# Editing a minibinder against a TetR family regulator

The surface this binder covers is a largely helical patch on a TetR family transcriptional regulator from Gammaproteobacteria. Aromatic and aliphatic side chains surround glycines there, with polar residues alongside. All structures and binding changes described here are a computer model's predictions, not measurements.

Target sequence: MRSAEFDRQHVLRAAMAAFIAKGYSKTSMQDLKKATGLHPGSIYCAFENKRGLLLAALEQYRSDRQAEFMALFEDSTSSLEALRRYLDNVVDECEREEIKDCLLQKALSELADQDDEVESVIAQMLKQWQEGIAAQIHQAQQDNELPSNRDHQQLAQFLVMGIYGIRTFSHTKPAEGALRNLAEQLFEHIRS

Starting binder, 64 residues: QPLSFEEAFILFLLLLQYYVQQLKKAKEDDDDDDDDDDDGSEKHEIIEKTYREKLEFFYNYFFN

Backbone model:
């Protein structure tokens, strides 16, 4: 074989990392060439333009995060403990210094009011993520791991805000243990 | 009157957004950072330290 085939998932994950690191607007086509190993002509052929690459990277990001989410809950006999591990993984990611941002929230913040279609796609993806969390909180209530007197949809909304806050706070170089303490208080709030 | 956790967390998020925005403004106003910086980089570091100290104070006030 004269060369390896273009691996779509590898390319999209590389583009995703570039967009998270620099932001959509500041990521050049040369940055994307370096990150993906694709010449700009190949990027245009596969994705039409930088915007099309962003949309594909967003969908790959959503799919990857969903797979990680489902794996935690499928491997657990306790939805509540899986939720705790989910929050612990967020803190662990922030402390590793490699990936601290949510691509969906970063892209939404940058592109809101600039591109209605991209904004709508991201909003729907964020809604799906929040609904997935709400379903797991509801499952924990049905399993008597959490009180069932609180609205699981409102708790999920607050938890999503909390995860955004943890990721944002991580960029300010907080004191050792501060991120984990905040995540623990967020988790205890869900349990109350 | 002590704040509820939700109130404290929302207020802290607002402070985070303000801090991040101020750092972006300081970086955009410093045209000389790209020149291997001298006084510009030192001013940015002082501003950054000041806002980190403010965030640490509010974090401890709300959550400790």

The binder's first helix lays Phe5, Phe9, Phe12, Leu13 and Leu16 along the patch, and its second contributes Arg52, Leu55, Tyr59 and Phe63. Each mutant is made from the running best, initially this starting design, and compared with it. All edits are to the binder.

## F5W, E56Y and F63Y

Binder Phe5 rests against target Phe158, Gln185, Leu186 and His189. In the second helix, Glu56 grazes target Ala175, and Phe63 meets target Leu182 and Gln185. Enlarging all three is predicted to be very harmful. The mutant cannot be placed reliably on the target, so crowding is only a possible explanation.

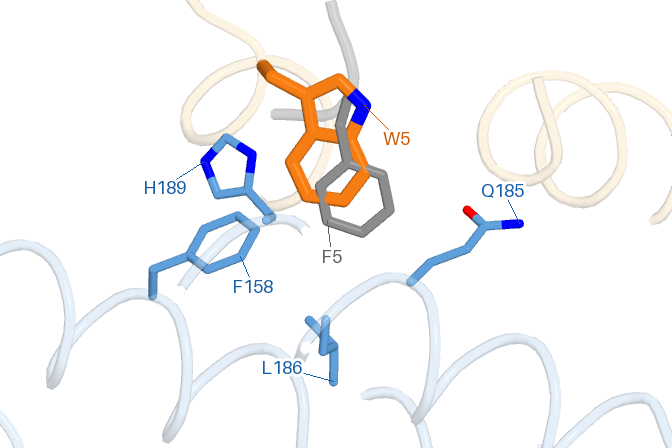
F5W beside target Phe158, Gln185, Leu186 and His189, with the old side chain gray, the new one orange and target residues blue. The close-ups each come from a single predicted structure, whose polar contacts are dashed; the text goes by what most predictions agree on, which may be fewer bonds.

## F63V

Binder Phe63 covers target Leu182 and Gln185, and its backbone hydrogen-bonds to the latter. Valine here is predicted to impair binding. No dependable complex emerges, but a short, branched side chain may fail to reach this surface.

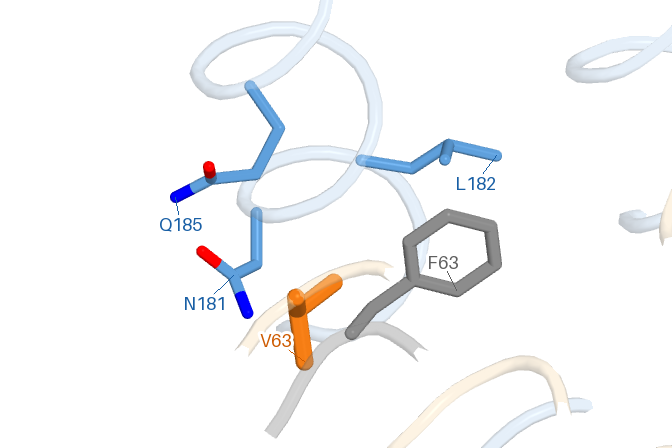
F63V beside target Asn181, Leu182 and Gln185.

## L13F, L16Y, V20I and E56V

Binder Leu13 lies on target Met161 and Gly165, and Leu16 on target Thr168 and Phe169. Val20 and Glu56 brush target Thr168 and Ala175, respectively. This mutant is predicted to bind far more weakly. Its placement is uncertain; the new rings may be too bulky, though no edit is tested alone.

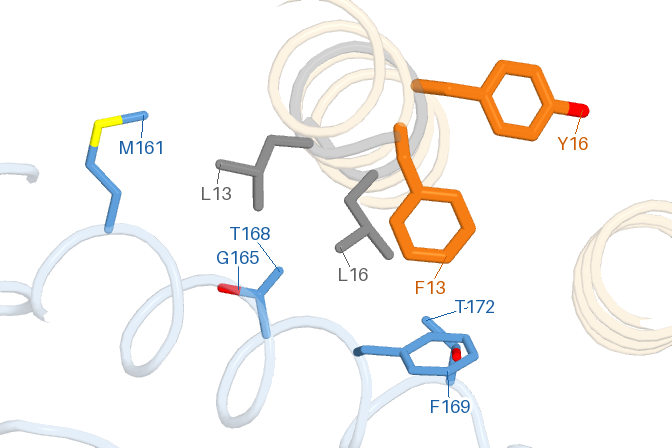
L13F and L16Y overlaid on the earlier pose, near target Met161, Gly165, Thr168 and Phe169.

## L13Y, L16R and N64Q

The same two leucines, spanning target Met161 to Phe169, change along with the binder's terminal Asn64, which skims target Asn181. The combination is predicted to impair binding severely. The model finds no convincing arrangement, perhaps because large polar groups now face a mostly nonpolar surface.

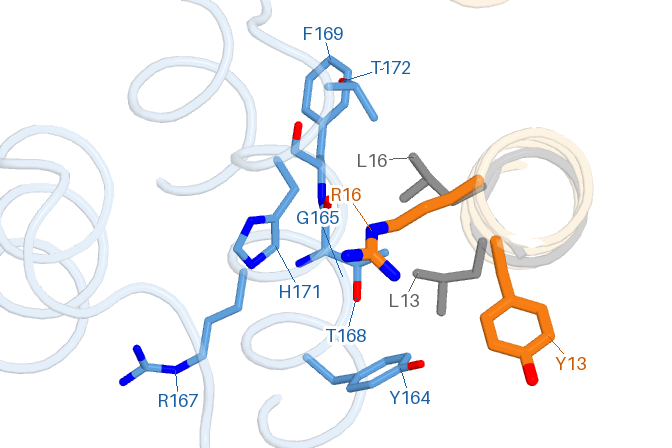
L13Y and L16R overlaid on the earlier pose, near target Tyr164, Gly165, Thr168 and Phe169.

## L13V

Binder Leu13, over target Met161 and Gly165, is shortened to valine. The mutant is predicted to bind far more tightly and becomes the running best.

Val13 contacts target Met161 and Tyr164. Elsewhere, binder Ile10 reaches target Met161, Asp31 forms a salt bridge with target Lys26, and the Phe63 backbone bonds to target Asn181. Some contacts disappear, including binder Phe9 against target Leu182. Glycine leaves the target's backbone exposed, and a compact side chain plausibly lets the binder's helix settle better against it.

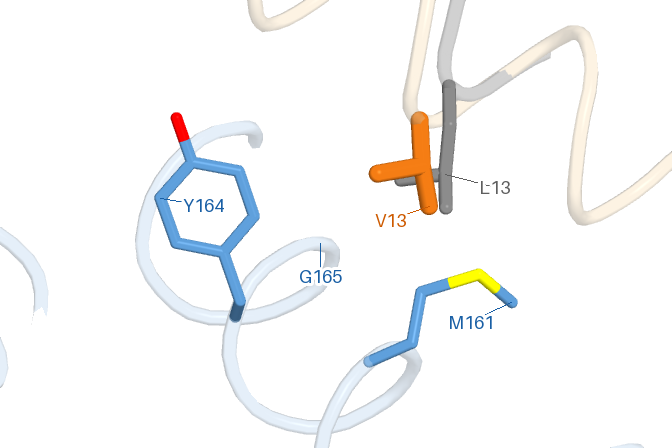
L13V beside target Met161, Tyr164 and Gly165.

## V13E

Glutamate replaces binder Val13, which touches target Met161 and Tyr164. This edit is predicted to be very harmful. Glu13 lies against target Gly165 and hydrogen-bonds to its backbone, but the valine's contacts vanish, as does the salt bridge to target Lys26. The new bond probably cannot repay the cost of taking a carboxyl group out of water.

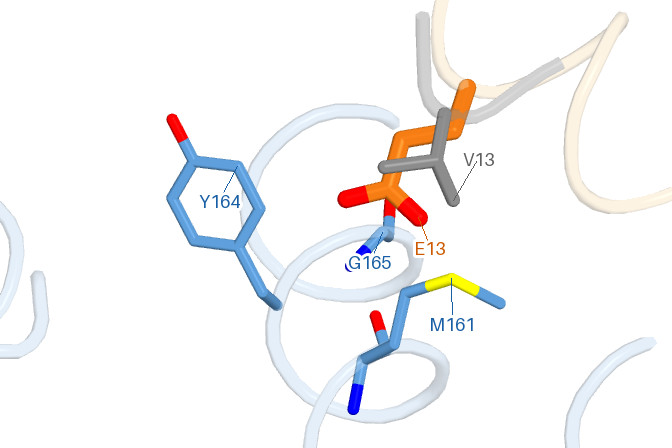
V13E beside target Met161, Tyr164 and Gly165.

## F5T, E6D and L16E

Binder Phe5 and Glu6 both contact target Phe158 and His189, while Leu16 covers target Gly165, Thr168 and Phe169. Much weaker binding is predicted for this mutant, which has no trustworthy pose. Losing two hydrophobic side chains is a likely cause.

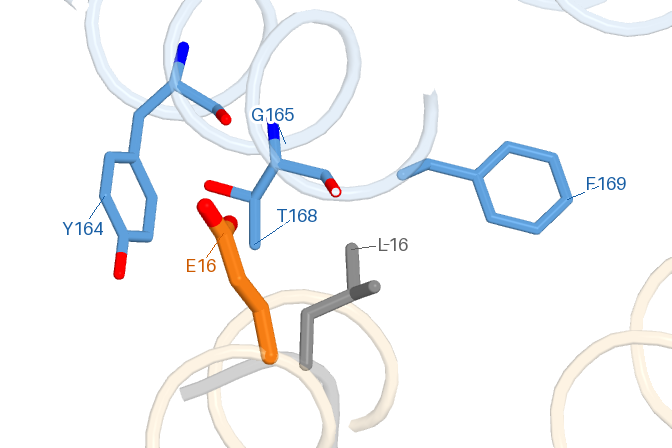
L16E overlaid on the earlier pose, near target Gly165, Thr168 and Phe169.

## I10T, K27E and L55A

Binder Ile10 leans on target Met161, Lys27 has no lasting contact, and Leu55 grazes target Phe169 and Thr172. Together the edits are predicted to improve binding, and all three are carried forward.

Thr10 only skims target Phe158 and Met161, Glu27 has no steady partner, and Ala55 sits against target Thr172. Binder Phe9 gains target Met161 and Leu182, and Glu6 hydrogen-bonds to target His189, although the binder's Asp31 salt bridge is lost. Smaller side chains may let their neighbors seat better, but the credit cannot be divided.

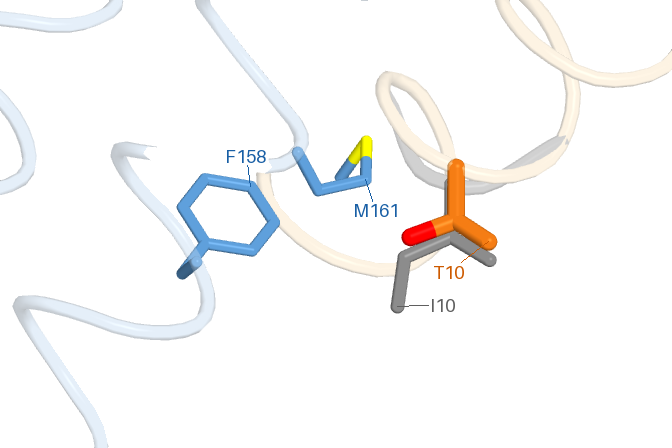
I10T beside target Phe158 and Met161.

## R52K

Binder Arg52 lies against target Thr172 and the similarly charged Lys173. Lysine is predicted to be harmless but no real gain, so arginine stays. Lys52 touches both residues only lightly. Perhaps this packing matters little, and the positive charge remains either way.

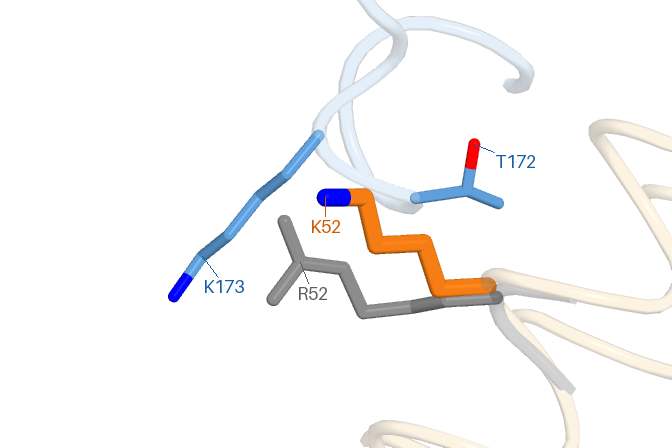
R52K beside target Thr172 and Lys173.

## E6L, E28L, R52L and A55K

Binder Glu6 now forms a salt bridge with target Arg150 and a hydrogen bond with target His189, while Glu28 pairs with target Lys26. Arg52 and Ala55 both meet target Thr172. These edits are predicted to impair binding greatly, leaving no reliable complex. Removing the salt bridges could contribute, as could putting lysine in alanine's small space.

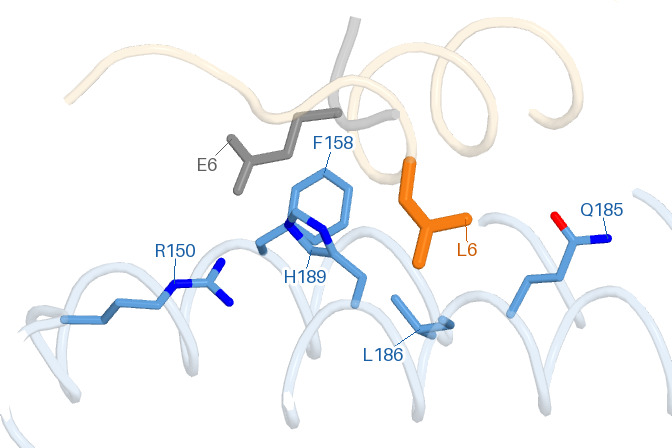
E6L overlaid on the earlier pose, near target Arg150, Phe158 and His189.

## F5S, F9V and E28D

Binder Phe5 and Phe9 share target Phe158 and Leu186, with Phe9 also reaching target Met161, Gly162 and Leu182. Glu28 pairs with target Lys26. Shrinking all three is predicted to be very harmful. The bound arrangement is unresolved, but losing both rings probably strips away much of the hydrophobic contact.

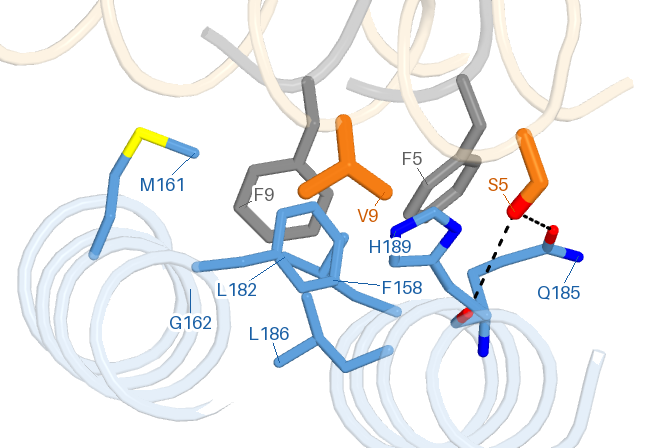
F5S and F9V beside target Phe158, Met161, Gly162 and Leu186.

## F5L, E6N and F9Y

The same phenylalanines around target Phe158 change again, along with binder Glu6, the partner of target Arg150 and His189. The mutant is predicted to bind far more weakly and cannot be positioned with confidence. A buried hydroxyl at position 9, a lost ring at 5 or a lost charge at 6 could each be responsible.

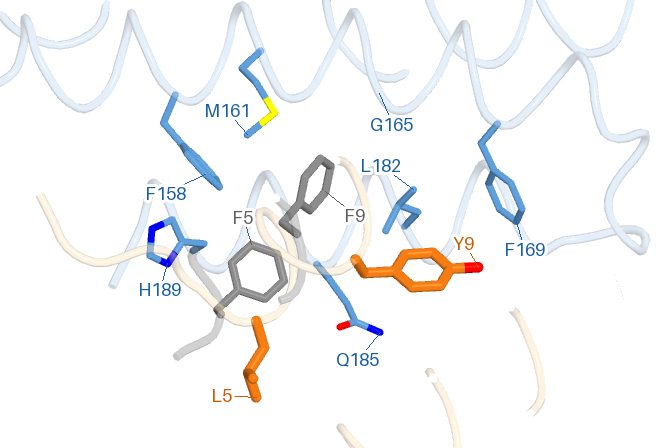
F5L and F9Y overlaid on the earlier pose, near target Phe158, Met161, Leu182 and His189.

## V13I, L16G and E48R

Binder Val13 contacts target Met161, Tyr164 and Gly165, Leu16 covers target Thr168 and Phe169, and Glu48 has no regular partner. The set is predicted to impair binding sharply, and no credible pose results. Glycine is a reasonable suspect, since it removes a side chain and tends to destabilize helices.

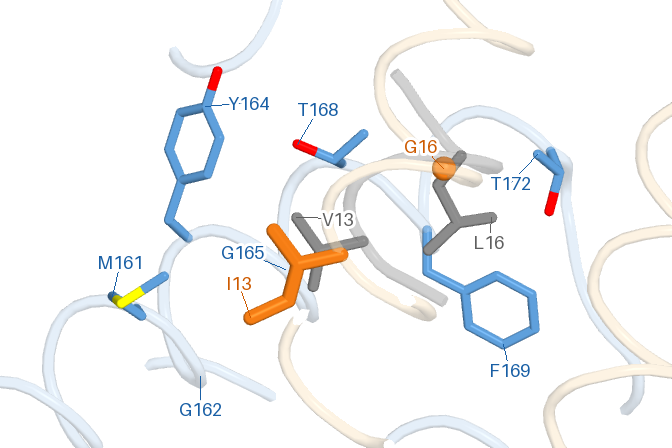
V13I and L16G beside target Met161, Tyr164, Thr168 and Phe169.

## F9M, K24Q, E56N and F63L

Binder Phe9 occupies the surface around target Gly162, and Lys24 sits near the like charge of target Lys106. Glu56 has no steady contact, while Phe63 rests on target Leu182 and Gln185. This combination is predicted to be helpful and becomes the running best.

Met9 keeps target Phe158, Met161 and Gly162. Leu63 still reaches target Leu182, with backbone bonds to target Asn181 and Gln185. Asn56 meets target Phe169 and hydrogen-bonds to the side chain and backbone of target Thr172, while Gln24 brushes target Ser109. Binder Glu27 now pairs with target Lys26 and Tyr51 bonds to the backbone of target Thr168, though hydrogen bonds to target His189 and Tyr164 are lost. The new polar contacts and reduced repulsion may explain the gain, but no edit is isolated.

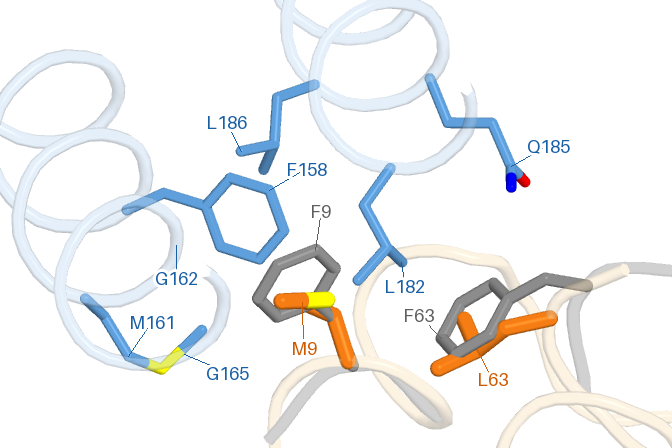
F9M and F63L beside target Phe158, Met161, Gly162, Leu182 and Gln185.

## E6D, V13S, L16Q and L63M

Binder Glu6 touches target Phe158 and His189, Val13 and Leu16 span target Met161 to Phe169, and Leu63 meets target Leu182. Far weaker binding is predicted, with no settled placement. Making positions 13 and 16 polar plausibly undermines the center of the interface.

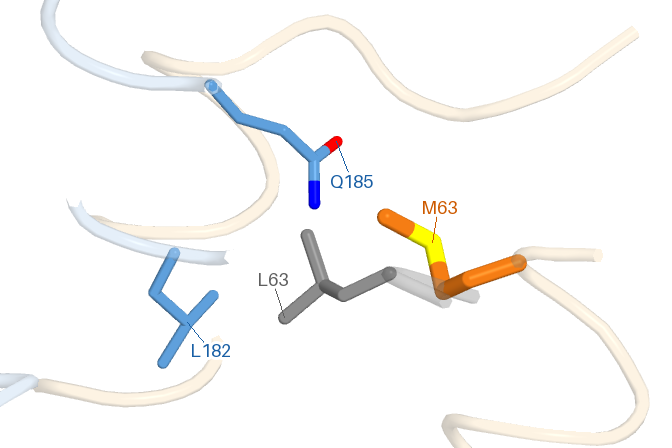
L63M overlaid on the earlier pose, near target Leu182 and Gln185.

## E28N

In the running best, binder Glu28 has no persistent target contact. Asparagine is predicted to leave binding about the same and is not kept. Asn28 also finds no partner. The salt bridge from binder Glu27 to target Lys26 disappears, suggesting that it contributes little.

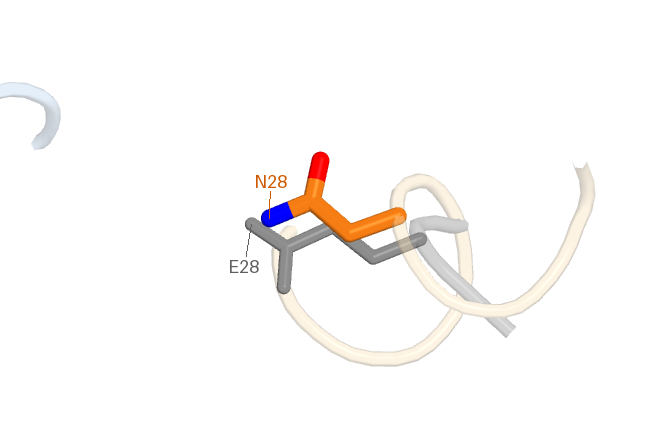
E28N, with no target residue close enough to draw.

## What the target wants from a binder

The overall best design carries F9M, I10T, L13V, K24Q, K27E, L55A, E56N and F63L. It is predicted to bind far more tightly than the starting design, through a confidently modelled interface.

Final binder: QPLSFEEAMTLFVLLLQYYVQQLQKAEEDDDDDDDDDDDGSEKHEIIEKTYREKANFFYNYFLN

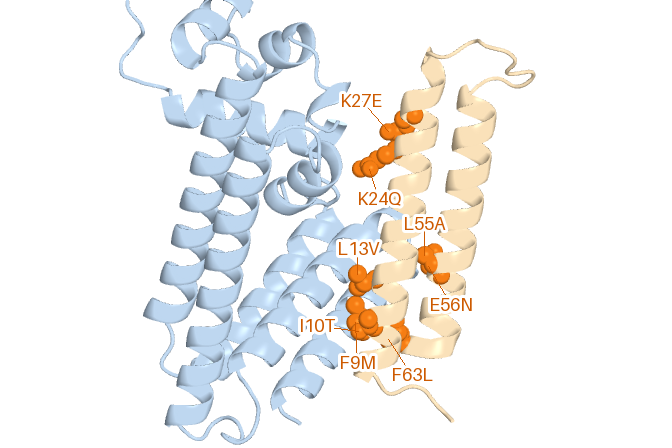
The final complex, with the target pale blue, the binder pale orange and side chains that differ from the start as orange spheres.

The predictions favor a hydrophobic stripe on the binder's first helix. Its best-supported feature is a compact, nonpolar valine at position 13, against target Met161 and Tyr164. Combined edits also point to phenylalanine at 5 and methionine or phenylalanine at 9, both beside target Phe158, and to leucine at 16 over target Thr168 and Phe169.

On the second helix, the favored design places a small Ala55 and a hydrogen-bonding Asn56 beside target Thr172. The unedited Tyr59 and a leucine or phenylalanine at 63 cover target Leu182. Peripheral changes such as R52K and E28N appear to matter little.

The predictions argue directly against glutamate at 13 and valine at 63. More tentatively, because those edits come in groups, they discourage large rings at 13, polar residues or glycine at 16, and small side chains at 5 and 9.